Q: What surface of the target does the binder cover?

A: The target is a DUF5076 domain-containing protein from Caulobacter, and the binder settles on a patch built from two of its helices and the loops beside them. The middle of the patch is greasy, while its edges carry acidic and polar side chains. The binder is a small protein of 89 residues folded into three helices. Structures and binding outcomes alike are computed here; nobody has measured any of them.

Target sequence: MRGRVHARSGMPEEVVMDALTVPAAALRDTSAVELARVWIAERGLHCSLKFGLYAEESVVMETTAWGIILADLAGHVADALSAEGMGPRSTLYEAIVGSFNVEATSPTAQRTGGAPAASG

Starting binder sequence: MSKEDEEKAEKLRKLIKELEKALESGEYDEETQAILEAALFVASIMLFLLRHKGSQAEYMGKKFERILKKKFSGVNLEEIYKFIEKILQ

Predicted structure:
Amino acid sequence: MRGRVHARSGMPEEVVMDALTVPAAALRDTSAVELARVWIAERGLHCSLKFGLYAEESVVMETTAWGIILADLAGHVADALSAEGMGPRSTLYEAIVGSFNVEATSPTAQRTGGAPAASG
Amino acid sequence: MSKEDEEKAEKLRKLIKELEKALESGEYDEETQAILEAALFVASIMLFLLRHKGSQAEYMGKKFERILKKKFSGVNLEEIYKFIEKILQ
């Protein structure tokens, strides 16, 4: 019983995971902002988000900013796949956007009264 | 910010609130709704540019302006800018 007194229960050695490295541009720019950490864990997608950066202007500015960020992220994915020889960048980008739109478009949302309510 | 910039920012915040309220009312036809939405977007960009500098202003500001032109291509944005600039005086 005594061999389990140390903090093994709170910090198992095998829990420490490799995180992706910080991009070089973020290391050079002292005003850099980390916007998200994205993990597949426990059968789901889990995120830590820095949000609200643009909400002081308006809700539409915050949602527009996240749309821009997501589109640029998709562009970075397309660049990485193209660099690995998986196809032309534009074709890969369009495929990613197409899959995004399929996933984002819910039959439930389209049936909630004919037109979506404005929400932030 | 200067005193003049603070006064402009306050006017923009009031305008943004009024536009959001009007848009939530649902009282307008499609053409008027689009004009009000464009005005909200322009006012929001102007407030953003007044308050932000450096990498965020350069990156996001350019993207916001590009989306404005694409999303509201059927709206006379020049007249909206003139209207808001008049309010800020």
């Amino acid at each position: 019983m005594r061999g389990r007194v140390h903090a093994r229960s709170g910090m198992p050695e095998e829990v420490v995971m490799d995180a992706l490295t910080v991009p070089a541009a973020a290391l050079r720019d002292t005003s850099a902002v980390e916007l998200a950490r994205v993990w597949i864990a426990e059968r789901g997608l889990h995120c830590s988000l820095k949000f609200g950066l643009y909400a002081e202007e308006s809700v539409v500015m915050e949602t527009t900013a996240w749309g821009i960020i997501l589109a640029d992220l998709a562009g970075h994915v397309a660049d990485a796949l193209s660099a690995e020889g998986m196809g032309p960048r534009s074709t890969l980008y369009e495929a990613i956007v197409g899959s995004f739109n399929v996933e984002a478009t819910s039959p439930t949302a389209q049936r909630t009264g004919g037109a979506p309510a404005a929400s932030g | 910010m200067s005193k003049e910039d603070e006064e402009k920012a306050e006017k923009l915040r009031k305008l943004i609130k009024e536009l959001e309220k009007a848009l939530e009312s649902g009282e307008y036809d499609e053409e008027t709704q689009a004009i009000l939405e464009a005005a909200l977007f322009v006012a929001s960009i102007m407030l953003f540019l007044l308050r932000h500098k450096g990498s965020q202003a350069e990156y996001m500001g350019k993207k916001f302006e590009r989306i404005l032109k694409k999303k509201f291509s059927g709206v006379n944005l020049e007249e909206i800018y003139k209207f808001i600039e008049k309010i800020l005086q």

Q: How does the starting design sit on that patch?

A: Binder helices 2 and 3 do most of the work. On helix 3, Met60, Phe64 and Ile67 cover the greasy centre, made of target residues Ala65 and Ile68 with Met61, Thr64 and Tyr54 around them. On helix 2, Leu40 and Phe41 lie against target Val60, and Phe48 against target Tyr54 and Glu57. Polar contacts ring this core: binder Arg51 pairs with target Glu56 and Glu57, Lys63 with Asp72, Ser44 hydrogen-bonds to Ser58, and Ser55 to Asp29. This design is the first baseline.

Q: The first step makes two replacements, Ala39→Glu and Ile67→Val. Ala39, on binder helix 2, has no steady contact with the target; Ile67, on helix 3, packs against target Thr64 and Ile68. What happens?

A: The changed design is a better predicted binder, and both replacements are carried forward into a new baseline. Val67 keeps the contacts with target Thr64 and Ile68, presumably because it is still greasy though slightly smaller. Glu39 still meets nothing on the target. The contacts therefore don't explain the gain, and it can't be assigned to either replacement.

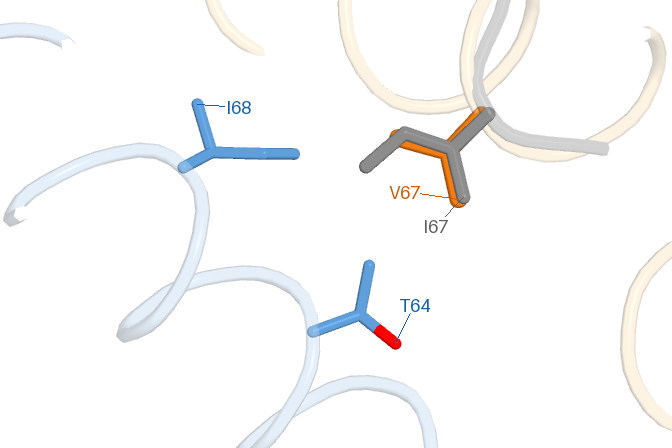
Ile67→Val beside target residues Thr64 and Ile68, with the old side chain in gray, the new one in orange and the target in blue. These views use one predicted model apiece and draw its polar contacts as dashes; the text counts only contacts that most of the models share.

Q: Next come Glu20→Leu and Lys63→His together. Glu20, on binder helix 1, only grazes target Ser58 and Val59. Lys63, on helix 3, lies along target Ile68 and forms a salt bridge with target Asp72. Does the pair help?

A: It scores below the baseline, so neither replacement is kept. His63 still packs against target Ile68 but no longer pairs with Asp72, and Leu20 has no steady contact. Losing a positive charge opposite an acidic residue is a plausible cause, though the change at position 20 may share the blame.

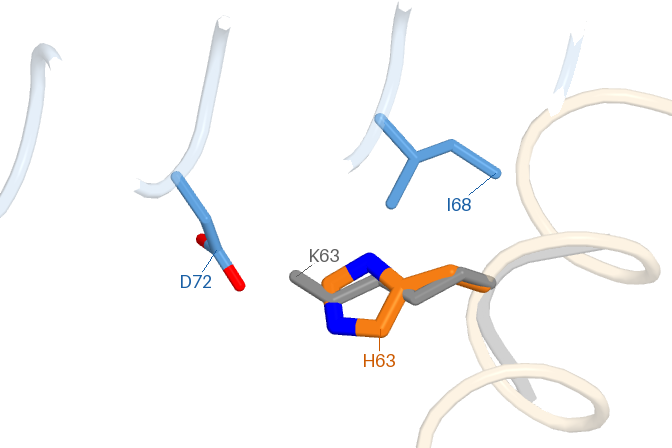
Lys63→His beside target residues Ile68 and Asp72.

Q: What if the large aromatic ring on helix 3 goes, through the single replacement Phe64→Met? Phe64 packs against target Tyr54, Met61, Thr64, Ala65 and Ile68.

A: The prediction barely separates the two designs, and the baseline stays as it is. Met64 gives up target Tyr54 but holds the other four residues. Methionine is also long and greasy, which probably lets it stand in for the ring.

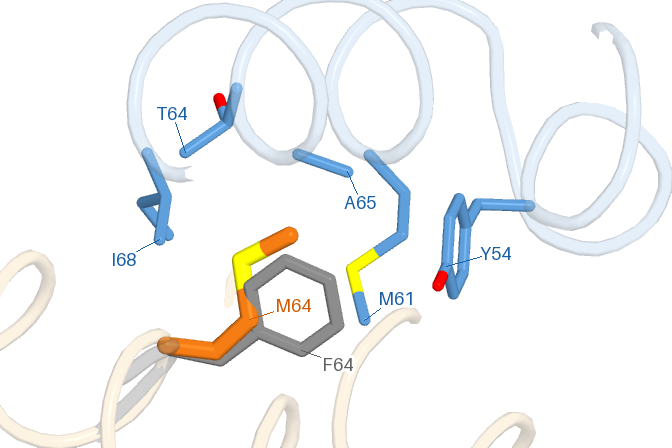
Phe64→Met beside target residues Tyr54, Met61, Thr64, Ala65 and Ile68.

Q: This step pairs Ser44→Glu with Gln56→Tyr. Ser44, on helix 2, hydrogen-bonds to target Ser58 and packs against Met61. Gln56, near the start of helix 3, lightly touches target Ser31, Val33 and Tyr54. Where does the design land?

A: It comes out behind in the prediction, and the baseline is unchanged. Glu44 still packs against target Met61 but loses the hydrogen bond to Ser58. Tyr56 now packs against target Val33, and the backbone of binder Ser55 gains a hydrogen bond to target Ser31. Against that, Leu40 loses Val60, Phe48 loses Glu57 and Phe64 loses Tyr54. The missing hydrogen bond may contribute, but the two replacements can't be told apart.

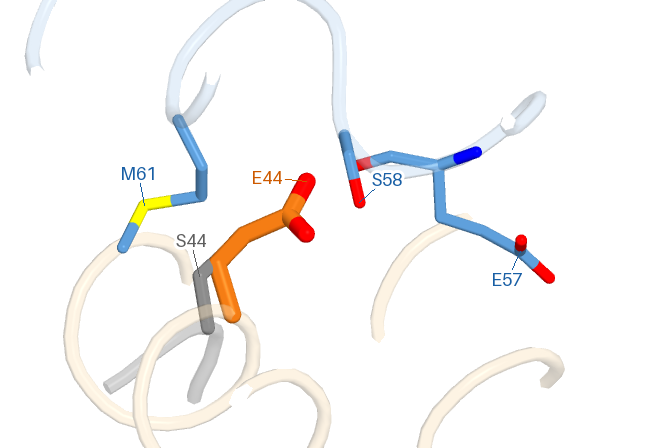
Ser44→Glu beside target residues Glu57, Ser58 and Met61.

Q: Position 44 changes again, now to a greasy residue: Ser44→Ile, together with Ser55→Asn. In the baseline, Ser44 has its hydrogen bond to target Ser58 and its packing on Met61, while Ser55 hydrogen-bonds to target Asp29. Is this a better match?

A: By the model, this version is less likely to bind, and both replacements are dropped. Ile44 packs against target Ser58, Val60 and Met61, and Asn55 keeps the hydrogen bond to Asp29. Phe48 picks up target Met61 but leaves Glu57, Leu40 leaves Val60, and Phe64 leaves Tyr54. An isoleucine side chain can't hydrogen-bond to Ser58, so extra greasy contact may not repay that loss, although Asn55 could also matter.

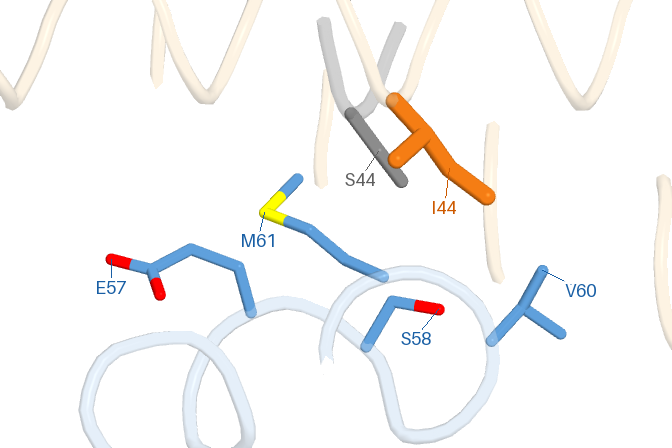
Ser44→Ile beside target residues Glu57, Ser58, Val60 and Met61.

Q: Would a longer, positively charged residue suit position 55? The step joins Ser55→Lys to Glu20→Met. Ser55 hydrogen-bonds to target Asp29, and Glu20 makes only passing contact with target Ser58 and Val59.

A: There is a predicted loss, and the baseline holds. Lys55 has just a faint contact with target Asp29 in place of the hydrogen bond, Met20 touches the target as lightly as Glu20 did, and binder Ile45 gains packing on Met61. Opposite charge alone doesn't seem to replace the small serine's hydrogen bond, but the replacement at position 20 leaves some doubt.

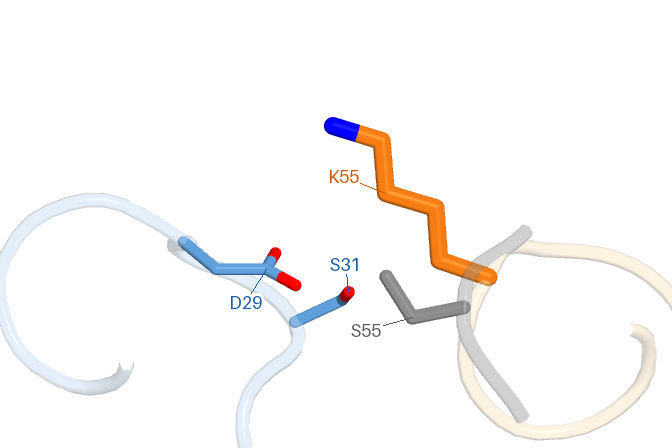
Ser55→Lys beside target residues Asp29 and Ser31.

Q: Now Ile16→Tyr and Phe48→Leu are made at once. Ile16, on helix 1, lightly touches target Glu57 and Ser58; Phe48, on helix 2, packs against target Tyr54 and Glu57. How do they fare?

A: The result is a poorer predicted binder, so the baseline keeps Ile16 and Phe48. Tyr16 does hydrogen-bond to target Ser58 and pack against it, and His52 gains packing on Tyr54 and a hydrogen bond to the backbone of target Leu53. Leu48 holds Tyr54 and reaches Met61 but loses Glu57. Elsewhere, Leu40 and Phe41 let go of target Val60, and Ser44 loses its hydrogen bond to Ser58. The new contacts may not make up for the old ones, and the pair can't be separated.

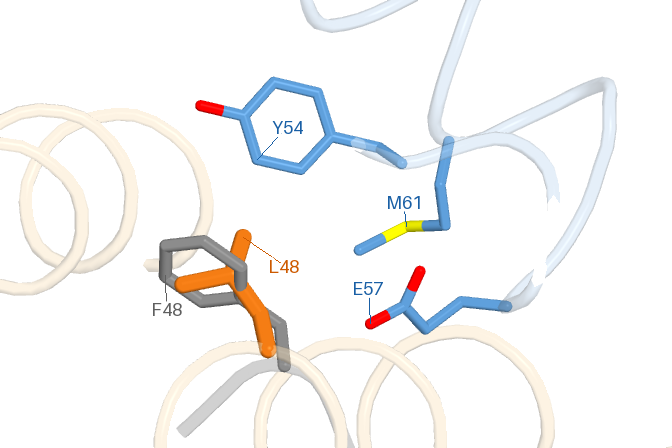
Phe48→Leu beside target residues Tyr54, Glu57 and Met61.

Q: Helix 3 returns with Phe64→Leu, alongside Lys71→His. Phe64 covers target Tyr54, Met61, Thr64, Ala65 and Ile68, while Lys71 has no steady contact with the target. What does the smaller greasy residue do?

A: The design scores below the baseline, which remains in place. Leu64 keeps target Met61, Thr64 and Ile68 but loses Tyr54 and Ala65, and Val67 loses its packing on Thr64. Leucine is smaller than phenylalanine and probably fills less of the site. His71 still contacts nothing, though its part in the loss isn't tested.

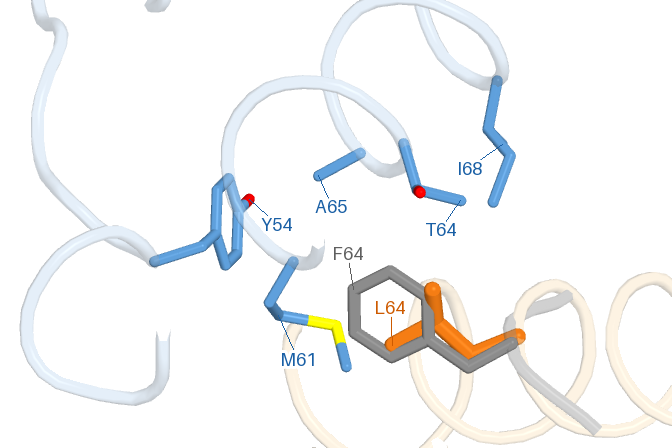
Phe64→Leu beside target residues Tyr54, Met61, Thr64, Ala65 and Ile68.

Q: What follows from Leu47→His alone? Leu47, on helix 2, packs against target Glu57.

A: Nothing much changes in the prediction, and the baseline stands. His47 keeps the packing and adds a hydrogen bond to target Glu57, while the backbone of Phe48 gains another to the same residue. A polar ring evidently can sit beside this acidic residue, but the added hydrogen bonds bring no clear predicted gain.

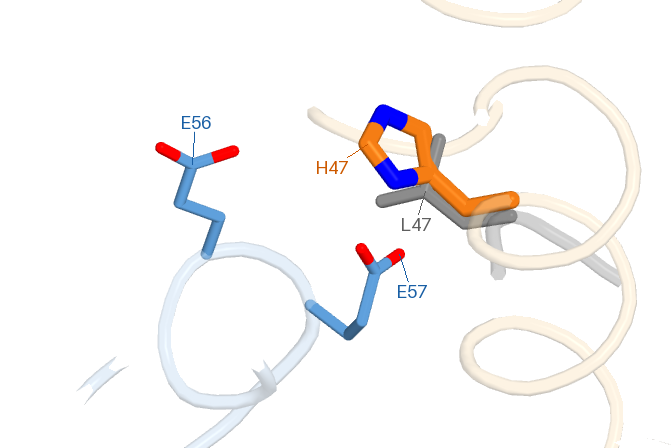
Leu47→His beside target residues Glu56 and Glu57.

Q: The next step is the single replacement Met60→Phe. Met60, on helix 3, packs against target Tyr54, Ala65, Ile68 and Ile69. What does a ring do there?

A: It comes out ahead in the prediction, and Phe60 joins Glu39 and Val67 in the baseline. Phe60 touches the same four target residues. Around it, His52 and Gln56 now pack against target Tyr54, and Tyr59 against Ile68. Two contacts disappear: the salt bridge from Lys63 to Asp72 and the packing of Phe64 on Tyr54. A broad aromatic side chain probably suits this greasy, partly aromatic pocket, and here the gain belongs to one replacement.

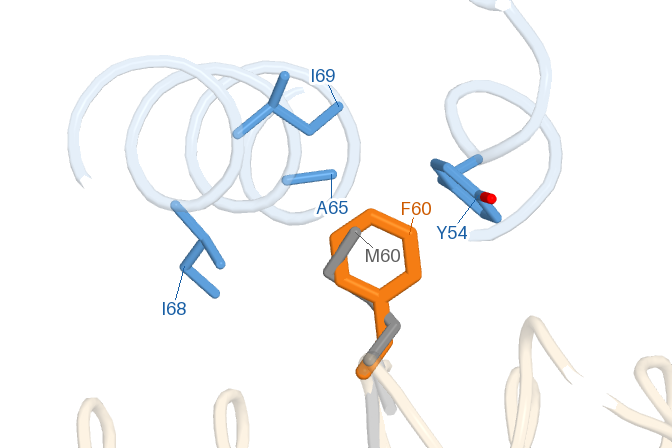
Met60→Phe beside target residues Tyr54, Ala65, Ile68 and Ile69.

Q: Can charge far from the interface matter? Glu10→Lys reverses it on helix 1, where Glu10 has no steady contact with the target.

A: The two designs are level by the model, so the baseline doesn't move. Lys10 makes no steady contact either, which fits the flat result.

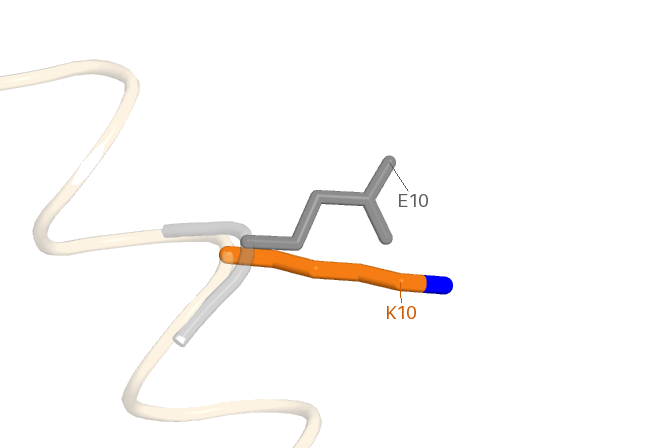
Glu10→Lys, with no target residue close enough to be drawn.

Q: And the opposite swap, Lys21→Glu, also on helix 1? Lys21 has no steady contact with the target.

A: Again the prediction shows no real difference, and Lys21 stays. Glu21 remains clear of the target, so there is little for the new charge to act on directly.

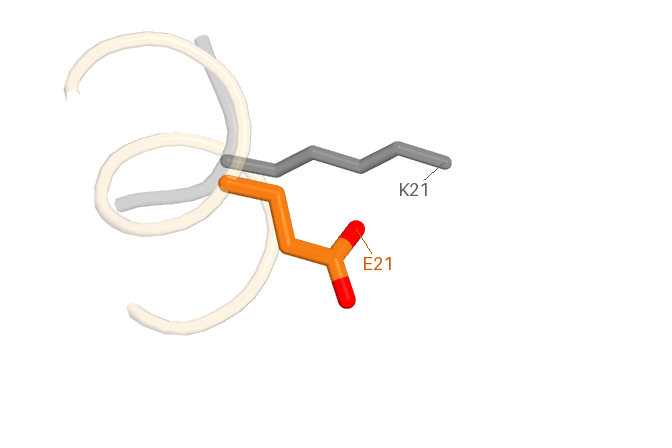
Lys21→Glu, with no target residue close enough to be drawn.

Q: Does Glu6→Lys, near the start of helix 1, behave differently? Glu6 also lacks a steady contact with the target.

A: It scores about the same as the baseline and isn't carried forward. Lys6 finds no steady partner on the target, in keeping with a neutral outcome.

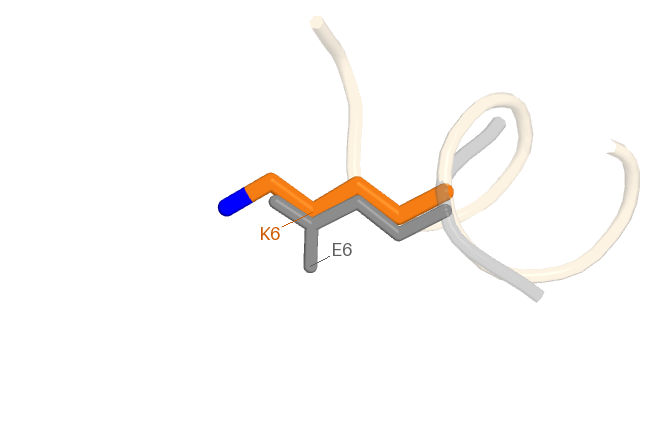
Glu6→Lys, with no target residue close enough to be drawn.

Q: Position 47 comes up once more, with Leu47→Pro. Leu47 packs against target Glu57 from within helix 2. What does proline do?

A: This is a much poorer predicted binder, and the baseline keeps Leu47. Pro47 still packs against target Glu57, and Lys63 regains its salt bridge with Asp72. But Phe48 loses Glu57, and Arg51 loses both its packing and its salt bridge with Glu56. Proline tends to break helices, so the likely harm is to helix 2 itself and the neighbours it presents.

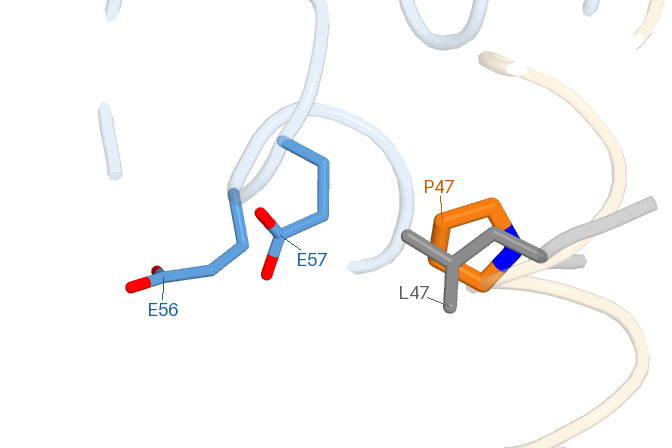
Leu47→Pro beside target residues Glu56 and Glu57.

Q: How much rests on the arginine at the end of helix 2? This step makes Arg51→Thr along with Ala34→Lys. Arg51 packs against target Glu56 and forms salt bridges with Glu56 and Glu57; Ala34 has no steady contact with the target.

A: The model hardly distinguishes the result from the baseline, which is kept. Thr51 trades the salt bridges for one hydrogen bond to target Glu57, Phe48 loses its packing on Glu57, and Lys34 touches nothing steadily. Threonine's polar group may make up for part of the lost charge pairing, but an effect from Lys34 could be hidden here.

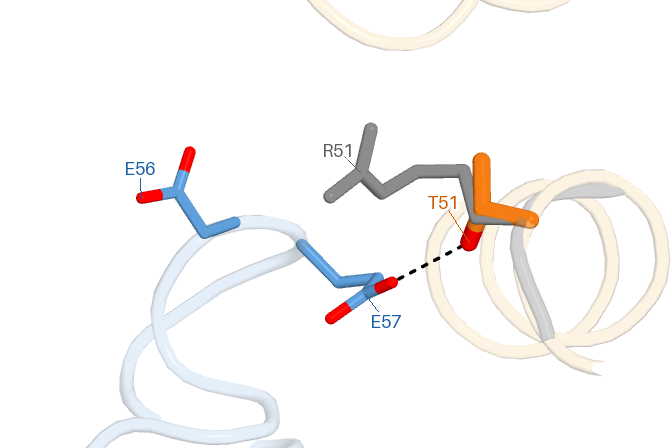
Arg51→Thr, made together with Ala34→Lys, beside target residues Glu56 and Glu57.

Q: What does Arg51→Thr do alone, starting from the same salt bridges with target Glu56 and Glu57?

A: It too is roughly even with the baseline, so Arg51 remains. Thr51 again hydrogen-bonds to target Glu57. Ile16 gains packing on Glu57, while Phe48 loses that residue and Gln56 loses Tyr54. With no second replacement in the way, the salt bridges look dispensable in the prediction, perhaps because a small polar residue can still satisfy Glu57.

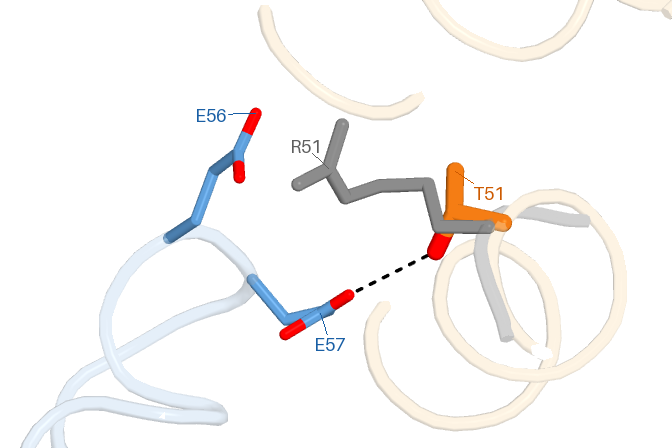
Arg51→Thr, made alone, beside target residues Glu56 and Glu57.

Q: Which design stands at the end?

A: The best design is the start plus Ala39→Glu, Ile67→Val and Met60→Phe, and it is a far better predicted binder than the start. Whether it really binds is unknown.

Final binder sequence: MSKEDEEKAEKLRKLIKELEKALESGEYDEETQAILEAELFVASIMLFLLRHKGSQAEYFGKKFERVLKKKFSGVNLEEIYKFIEKILQ

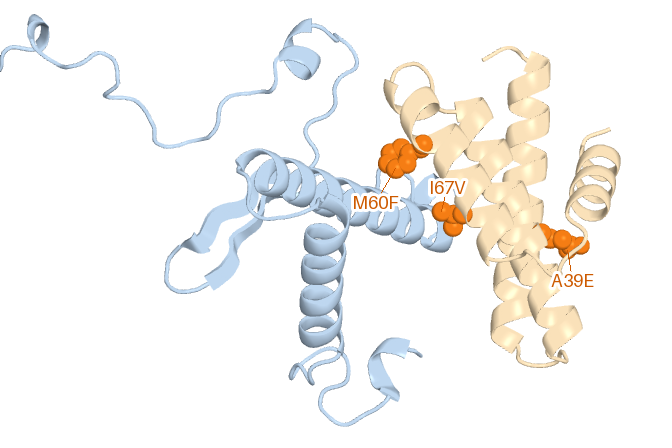
The whole final complex, with the target in pale blue, the binder in pale orange and the side chains that differ from the start as orange spheres.

Q: What does this target want from a binder?

A: The predictions favor a greasy face on helix 3 against target Ala65 and Ile68. Position 60 is best served by a phenylalanine. Position 64 wants a large greasy side chain: phenylalanine and methionine do equally well, while leucine falls behind in a paired step. At 67, valine is enough to hold target Thr64 and Ile68.

On helix 2, position 44 favors a small polar residue that can hydrogen-bond to target Ser58; glutamate and isoleucine both appear in poorer designs, each with a partner replacement. Position 47 accepts leucine or histidine beside target Glu57, but proline is the change to avoid. Position 51 can be arginine or threonine. Phenylalanine at 48 and serine at 55 are the safer choices, on paired evidence only. Lysine at 63 is sensible near target Asp72, yet its salt bridge is absent from the best design, so it doesn't look essential. Charge swaps on helix 1 away from the target change little.